# Substitutions in a minibinder for Rad51

The target was Rad51 from Nitrosopumilus.

Target sequence: MISTGLEKLDEFLSGGIPDGVIVDIFGGNGTGKTQLLLQLCINSIKNGGSVLYLDTTGGFRPERILEIQKQFGIEFDCLEKITVSRIRNTSEQIKSINNFGKNHFSLIVIDNITDLFSYEYKNDESIFEKNSLFMKYLNQLSKFAITNKIPIIITNMIRILDDKEVENMKSAVDPFTHIKIHLTKNSSKFQGQIYWAFDKQSFSYTINKMGLSHNSEDI

Starting binder sequence: MPFRFSKEDARLEAKREAELAERKGKLTKEDIEEALGIFDEKWGKINPGDPEQVRKDMEDIIKEVLENK

Computed backbone of the complex, before any changes:
Amino acid sequence: MISTGLEKLDEFLSGGIPDGVIVDIFGGNGTGKTQLLLQLCINSIKNGGSVLYLDTTGGFRPERILEIQKQFGIEFDCLEKITVSRIRNTSEQIKSINNFGKNHFSLIVIDNITDLFSYEYKNDESIFEKNSLFMKYLNQLSKFAITNKIPIIITNMIRILDDKEVENMKSAVDPFTHIKIHLTKNSSKFQGQIYWAFDKQSFSYTINKMGLSHNSEDI
Amino acid sequence: MPFRFSKEDARLEAKREAELAERKGKLTKEDIEEALGIFDEKWGKINPGDPEQVRKDMEDIIKEVLENK
């Protein structure tokens, strides 16, 4: 299991992220999706593991790892345990599954799961093809996770529909994701919800140099 | 071609759900085998649905296993 770095989330998860599942971190820009993702990467490495990081946006910044590492007083080089792969199109994204087993990774990360699919399949006539191909891809991820006993963490963006946040491609994502973490921001307040099985829990958090942490007054 | 959720895929999803319940301390390892046995018996009589439906069905099966203890 992998600690989230947030005590309330780890308690809800009975110690942390289990193996064999897909974890979906979704929310708007500036809500801390990448910060939480990097905390999970570092915590997996602290357990003696290594990470495959699939970057579909070009947003990976190694200095962010170094900053978190410094703030937690970690003396070993976490970056040596992270293999970063820049994914440029959906064909590369789907084929990347073939590399998951090569180096005995303890964690696989996909940041972001829908961005390339939304870009490449943006007209109405391709919507059914997009959904079918994406669901097949998610099923392959799900099977890899359970078969190899490895967690896969994905990130996703939201869309605004009728003044509400809706996860991008939600109808395809929901059946294949097991733990969902929704991060939100209202003014300078950060709130989230974690869903596992048919349970949920709300939490408050702050974003700082170390990533996400609980508001000390909520503990 | 439309995505198809196979019987083998459903069995893997059921196994995942039972193993997660055992990790939460709700089931023993012996209970996992019983729950999967019930799932296997019912699967041929249930519309395959999707992974979420399998997880819902397993929640009910796990409750049944625990109530019979």
């Amino acid at each position: 299991m992998i600690s989230t770095g947030l005590e309330k989330l780890d308690e809800f998860l009975s110690g942390g992220i289990p193996d064999g599942v897909i974890v979906d971190i979704f929310g708007g820009n500036g809500t801390g999706k990448t910060q939480l993702l990097l905390q999970l990467c570092i915590n997996s490495i602290k357990n003696g593991g290594s990470v495959l990081y699939l970057d579909t946006t070009g947003g990976f910044r190694p200095e962010r790892i170094l900053e978190i590492q410094k703030q937690f007083g970690i003396e070993f080089d976490c970056l040596e345990k992270i293999t970063v792969s820049r994914i440029r199109n959906t064909s590369e994204q789907i084929k990347s599954i073939n590399n998951f087993g090569k180096n005995h990774f303890s964690l696989i990360v996909i940041d972001n799961i829908t961005d390339l699919f939304s870009y490449e399949y943006k007209n109405d006539e391709s919507i059914f093809e997009k959904n079918s191909l994406f669901m097949k891809y998610l099923n392959q991820l799900s099977k890899f996770a359970i078969t190899n006993k490895i967690p896969i963490i994905i990130t996703n963006m939201i869309r605004i529909l009728d003044d509400k946040e809706v996860e991008n491609m939600k109808s395809a994502v929901d059946p294949f994701t097991h733990i969902k973490i929704h991060l939100t921001k209202n003014s300078s307040k950060f709130q989230g919800q974690i869903y596992w099985a048919f349970d949920k829990q709300s939490f408050s958090y702050t974003i700082n140099k170390m990533g996400l942490s609980h508001n000390s007054e909520d503990i | 071609m439309p995505f198809r959720f196979s019987k083998e895929d459903a069995r893997l999803e059921a196994k995942r759900e039972a193993e997660l319940a055992e990790r939460k301390g709700k089931l023993t390892k012996e209970d996992i085998e019983e729950a999967l046995g019930i799932f296997d018996e019912k699967w041929g009589k249930i519309n395959p649905g999707d992974p979420e439906q399998v997880r819902k069905d397993m929640e009910d099966i796990i409750k049944e296993v625990l109530e019979n203890k």

Every structure and binding outcome here was computed; none was measured.

## Met1Leu + Arg55Met + Lys56Leu

In the starting binder, the first template, Met1 made a backbone hydrogen bond to target Ser132. Arg55, on helix 3, hydrogen-bonded to the target backbone at Asp174 and Pro175, and Lys56 grazed target Phe198. With these substitutions, the binder was predicted to grip far worse. No reliable pose emerged, plausibly because methionine cannot replace arginine's hydrogen bonds.

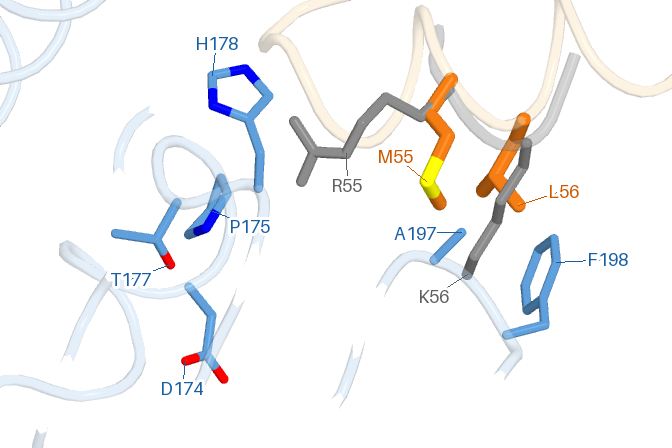
Arg55Met + Lys56Leu (old side chains gray, new orange) beside target Asp174, Pro175 and Phe198 (blue). Dashes in these pictures mark polar contacts in a single prediction; only those that persist from model to model count as bonds in the text.

## Glu19Lys + Ala35Val

Glu19, on helix 1, formed a salt bridge with target Lys149; Ala35, on helix 2, made no lasting contact. This variant was the weaker binder in the prediction. Neither new residue engaged Rad51, and placing a positive charge near the target's lysine probably contributed.

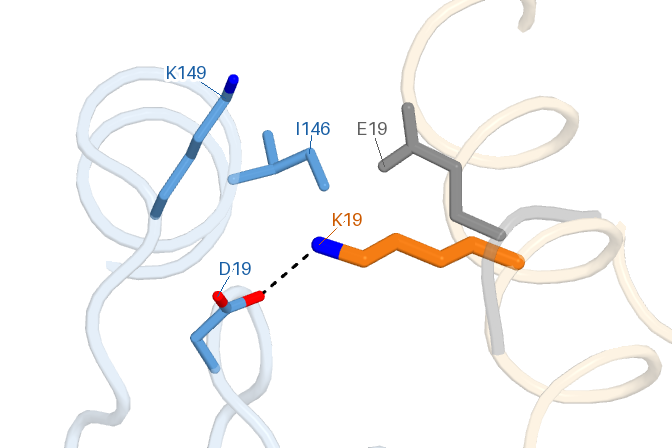
Glu19Lys with target Asp19, Ile146 and Lys149.

## Met1Ser + Lys24Ala + Glu52Gly

Met1 bonded to target Ser132, Lys24 on helix 1 lay against target Trp196, and Glu52 on helix 3 brushed target Pro175. With these changes, binding was expected to be better, and the variant became the template.

Ser1 lost its contact, Ala24 still met the tryptophan, and Gly52 formed a backbone-to-backbone hydrogen bond with target Pro175. Smaller side chains may have allowed a closer fit, though no substitution was tested alone.

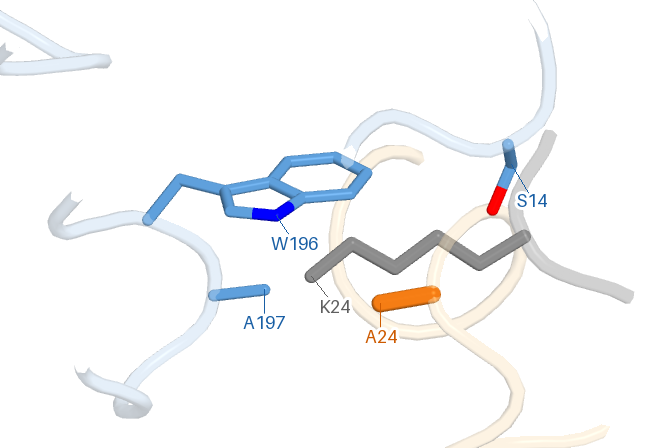
Lys24Ala with target Ser14, Trp196 and Ala197.

## Arg23Met + Arg55Phe

Both arginines hydrogen-bonded to the target backbone: Arg23, on helix 1, at Leu13, Ser14 and Gly16, and Arg55 at Asp174, Pro175 and Thr177. With both replaced, the modelled grip was far worse. The binder could not be placed confidently, likely because neither new side chain donates hydrogen bonds.

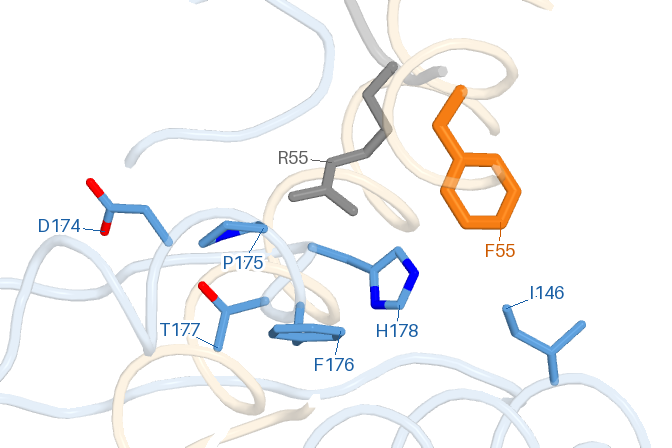
Arg55Phe, overlaid on the template's pose, near target Asp174, Pro175 and Thr177.

## Asp9Glu + Ala21Val

On helix 1, Asp9 formed a salt bridge with target Lys143, and Ala21 skimmed target Ala197 and Phe198. The variant was computed to be weaker than the template. Glu9 kept the bridge and Val21 packed more fully, but binder Glu17 left target Phe198. These contacts did not clearly explain the decline.

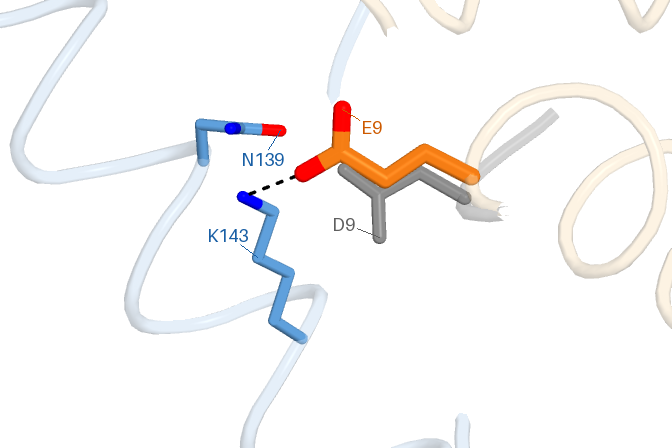
Asp9Glu with target Asn139 and Lys143.

## Arg4Lys + Ala21Leu + Glu59Leu

Arg4, in the opening loop, made a backbone hydrogen bond to target Asn139. Ala21 grazed target Phe198, against which Glu59 of helix 3 rested. After these substitutions, binding was expected to be far poorer. Leu59 covered target Ala197 and Phe198, but Lys4 and Leu21 held no contact. As with valine, extra bulk at position 21 may have disturbed the fit.

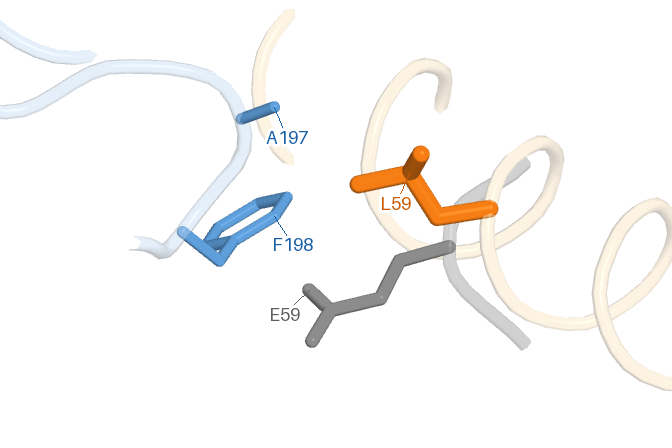
Glu59Leu with target Ala197 and Phe198.

## Phe5Arg + Asp9Ser + Leu12Val

Asp9 paired with target Lys143, while Phe5 lightly touched target Asn139 and Leu12 brushed target Ile146 and Thr147. So altered, the binder was predicted to hold much less well. Arg5 hydrogen-bonded to target Asn139 and Val12 remained marginal. Uncharged Ser9 lost the salt bridge, a likely part of the cost.

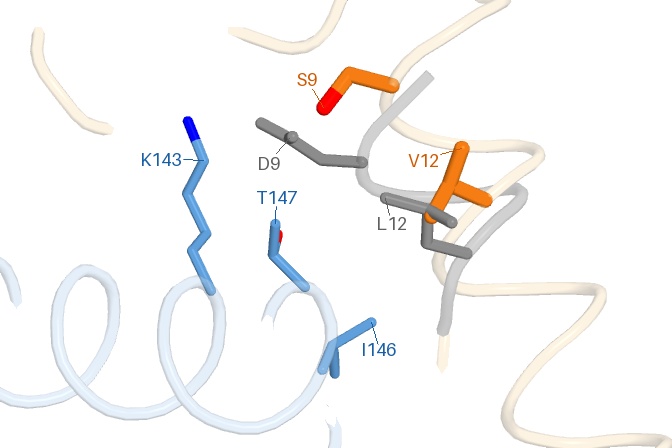
Asp9Ser + Leu12Val with target Lys143, Ile146 and Thr147.

## Asp9Pro + Glu17Ser + Ile62Glu

Asp9 supplied that same bridge, and Glu17 on helix 1 and Ile62 on helix 3 leaned on target Phe198. This variant was modelled as much the weaker binder. Pro9 and Ser17 lost contact, while Glu62 stayed against the ring. Proline may have strained helix 1, and a carboxylate suits an aromatic surface less well than isoleucine does.

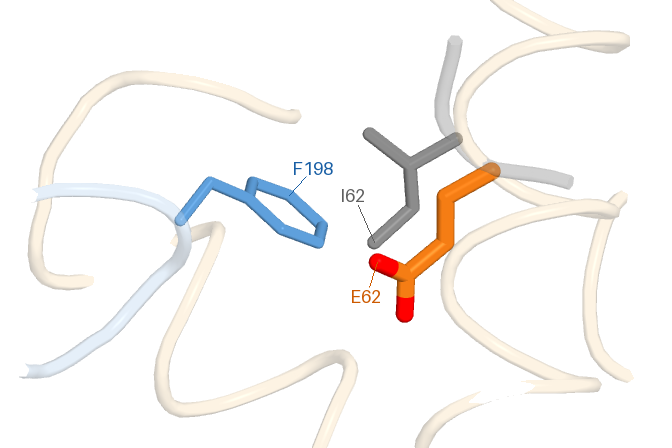
Ile62Glu with target Phe198.

## Glu13His + Arg55Lys

Glu13, on helix 1, hydrogen-bonded to target His178, and Arg55 to the nearby target backbone. With this pair of changes, predicted binding improved, and the variant became the template.

His13 bonded to target Ser142 and packed against target Phe176. Lys55 kept hydrogen bonds to the target backbone at Asp174 and Thr177. Unlike methionine or phenylalanine, lysine preserves a positively charged donor, apparently what this site needs. Either substitution could have supplied the gain.

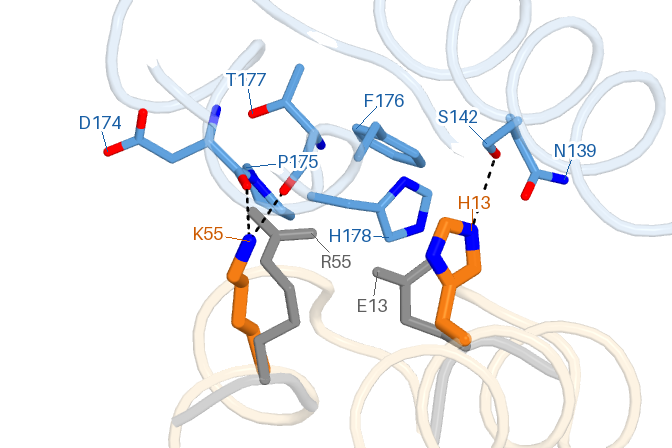
Glu13His + Arg55Lys near target Ser142, Asp174, Phe176 and Thr177, with the old binder overlaid on the new pose.

## Leu20Met + Arg23His + Pro51Met

Leu20, on helix 1, touched target Val21, His178 and Trp196. Arg23 bonded to the backbone around target Ser14, and Pro51, on helix 3, met target Met135, Pro175 and Phe176. With all three replaced, the computed grip was far worse. Every new residue still packed against Rad51, but Met51 lost target Met135. His23 lost the backbone bonds, perhaps for lack of reach.

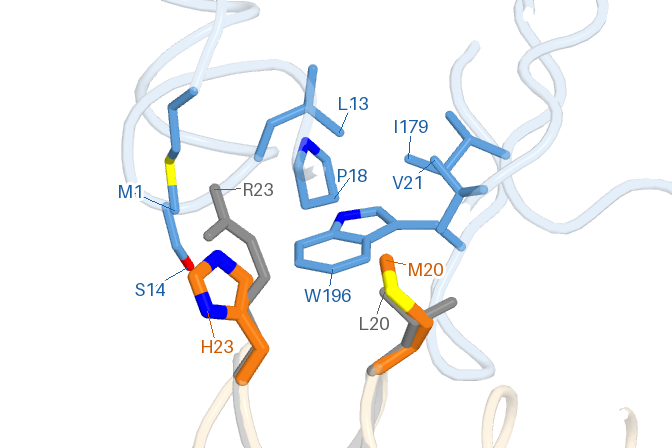
Leu20Met + Arg23His with target Ser14, Pro18, Val21 and Trp196.

## Pro2Asn + Phe3Leu + Arg23Trp

Pro2 had no stable partner, Phe3 spanned target Met135, Lys136, Asn139 and Phe176, and Arg23 held its backbone site. The variant was predicted to be the weaker binder. Asn2 stayed free, and Leu3 reached only target Met135. Trp23 packed against Rad51 but hydrogen-bonded only to target Leu13. Both lost aromatic coverage and reduced bonding may have mattered.

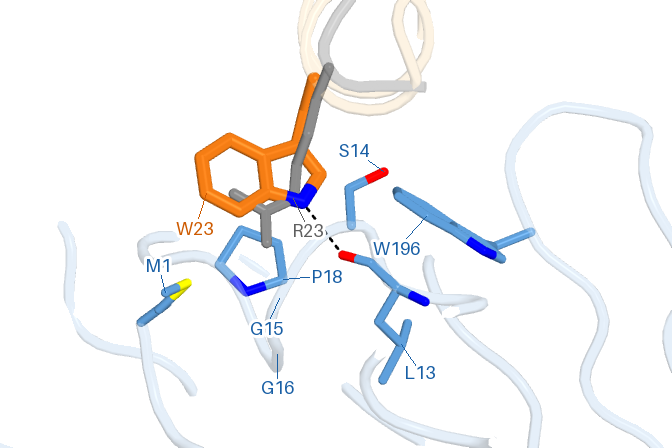
Arg23Trp with target Leu13, Pro18 and Trp196.

## Phe5Leu + Arg23Leu + Glu59Met

Phe5 rested on target Phe176, Arg23 bonded around target Ser14, and Glu59 touched target Phe198. Once they were changed, binding was expected to be far poorer. No dependable pose remained to inspect, though the inability of Leu23 to form side-chain hydrogen bonds was a plausible cause.

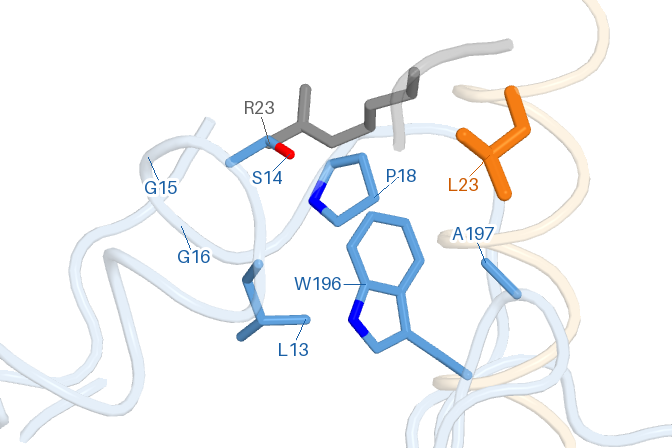
Arg23Leu, overlaid on the template's pose, near target Leu13, Ser14 and Gly16.

## His13Glu + Glu17Leu + Gly52Glu

His13 contacted target Ser142 and Phe176, Glu17 skimmed target Thr177 and His178, and Gly52 grazed target Pro175. With these substitutions, the binder was predicted to grip better and became the template.

Glu13 hydrogen-bonded to both Ser142 and His178 of the target, which may have helped. Glu52 packed against target Ser171 despite the like charge of nearby target Asp174, and Leu17 made no persistent contact. Positions 13 and 52 had now reverted, so the earlier gains need not have come from histidine or glycine.

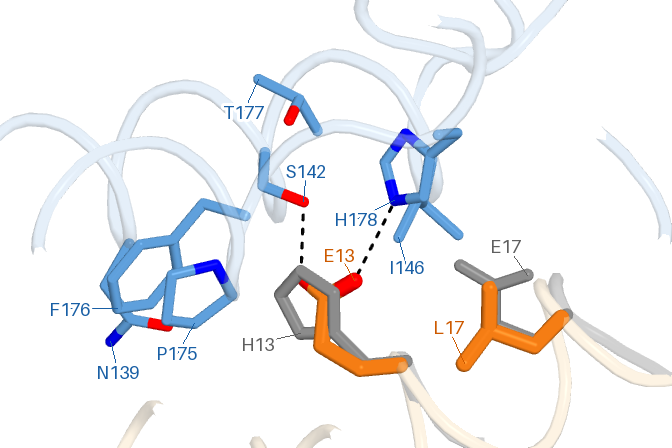
His13Glu + Glu17Leu with target Ser142, Phe176 and His178.

## Arg16Ala + Arg23Tyr

Arg16, on helix 1, formed a salt bridge with target Asp19 and bonded to the target backbone there and at Gly20. Arg23 held its usual site. This variant was computed to be neither stronger nor weaker, and the template stayed.

Ala16 retained only packing against target Ile146. Tyr23 bonded to the target backbone at Leu13 and Gly16 and lay against target Pro18 and Trp196. Its hydroxyl and ring seemingly covered much of arginine's role.

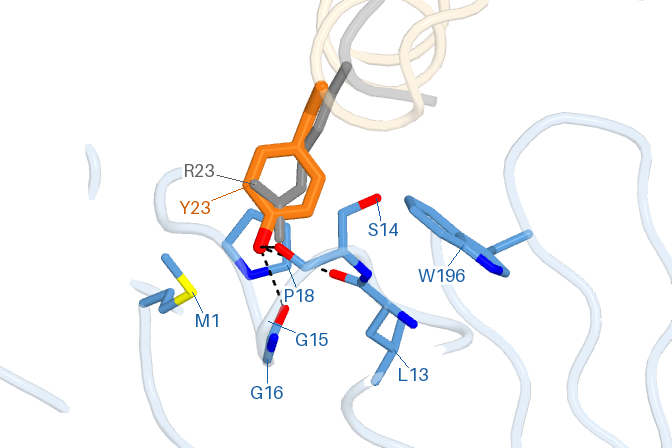
Arg23Tyr with target Leu13, Gly16, Pro18 and Trp196.

## Leu12Lys + Arg23Glu

Leu12, on helix 1, lay against target Lys143 and Ile146, and Arg23 bonded to target Leu13, Ser14 and Gly16. With these changes, binding was expected to be poorer. Lys12 kept its packing, but Glu23 only brushed target Ser14 and Pro18, probably because a carboxylate cannot donate hydrogen bonds to backbone carbonyls.

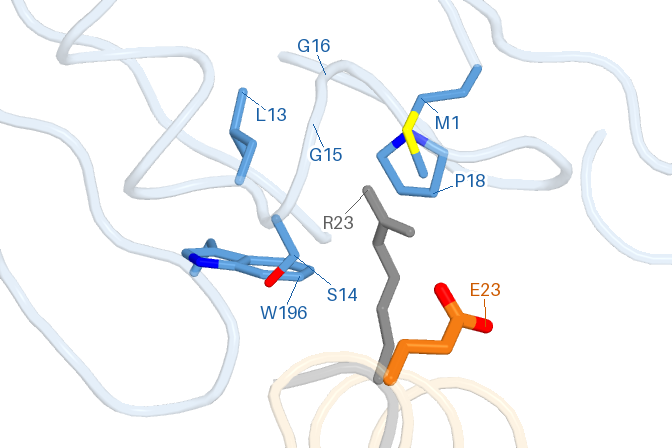
Arg23Glu with target Leu13, Ser14, Gly16 and Pro18.

## Met1Ser + Glu17Leu + Lys24Ala + Arg55Lys

The best design was the template produced by His13Glu + Glu17Leu + Gly52Glu. It differed from the start at positions 1, 17, 24 and 55 and was predicted to bind far better, with a confidently modelled interface.

Final sequence: SPFRFSKEDARLEAKRLAELAERAGKLTKEDIEEALGIFDEKWGKINPGDPEQVKKDMEDIIKEVLENK

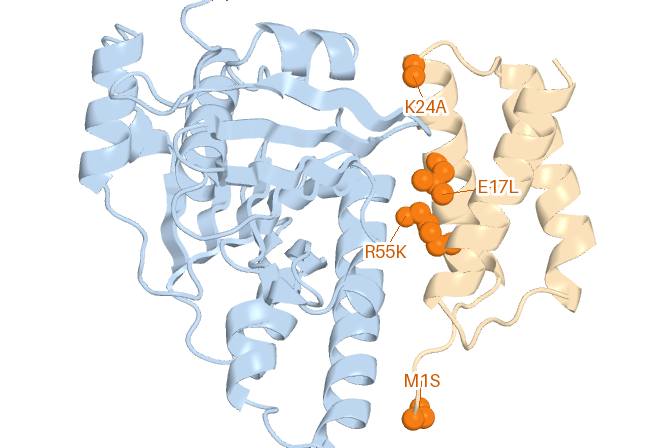
The final complex, with Rad51 pale blue, the binder pale orange and side chains differing from the start as orange spheres.

## What Rad51 wants from a binder

The predictions favored long hydrogen-bond donors facing exposed target backbone: arginine or perhaps tyrosine at binder position 23, and lysine or arginine at 55. They also favored Asp9 opposite target Lys143, Glu19 near target Lys149, and a hydrogen-bonding residue at 13.

The preferred packing placed Phe3 across target Met135 and Phe176, Leu20 and Ala24 against target Trp196, Pro51 against target Pro175, and Ala21, Glu59 and Ile62 around target Phe198.

Predicted binding fell in variants with nonpolar side chains at 23 or 55, histidine, tryptophan or glutamate at 23, extra bulk at 21, a negative charge at 62, or any tested replacement of Asp9. Because substitutions always came in groups, these preferences remain inferences, firmest where several variants agreed.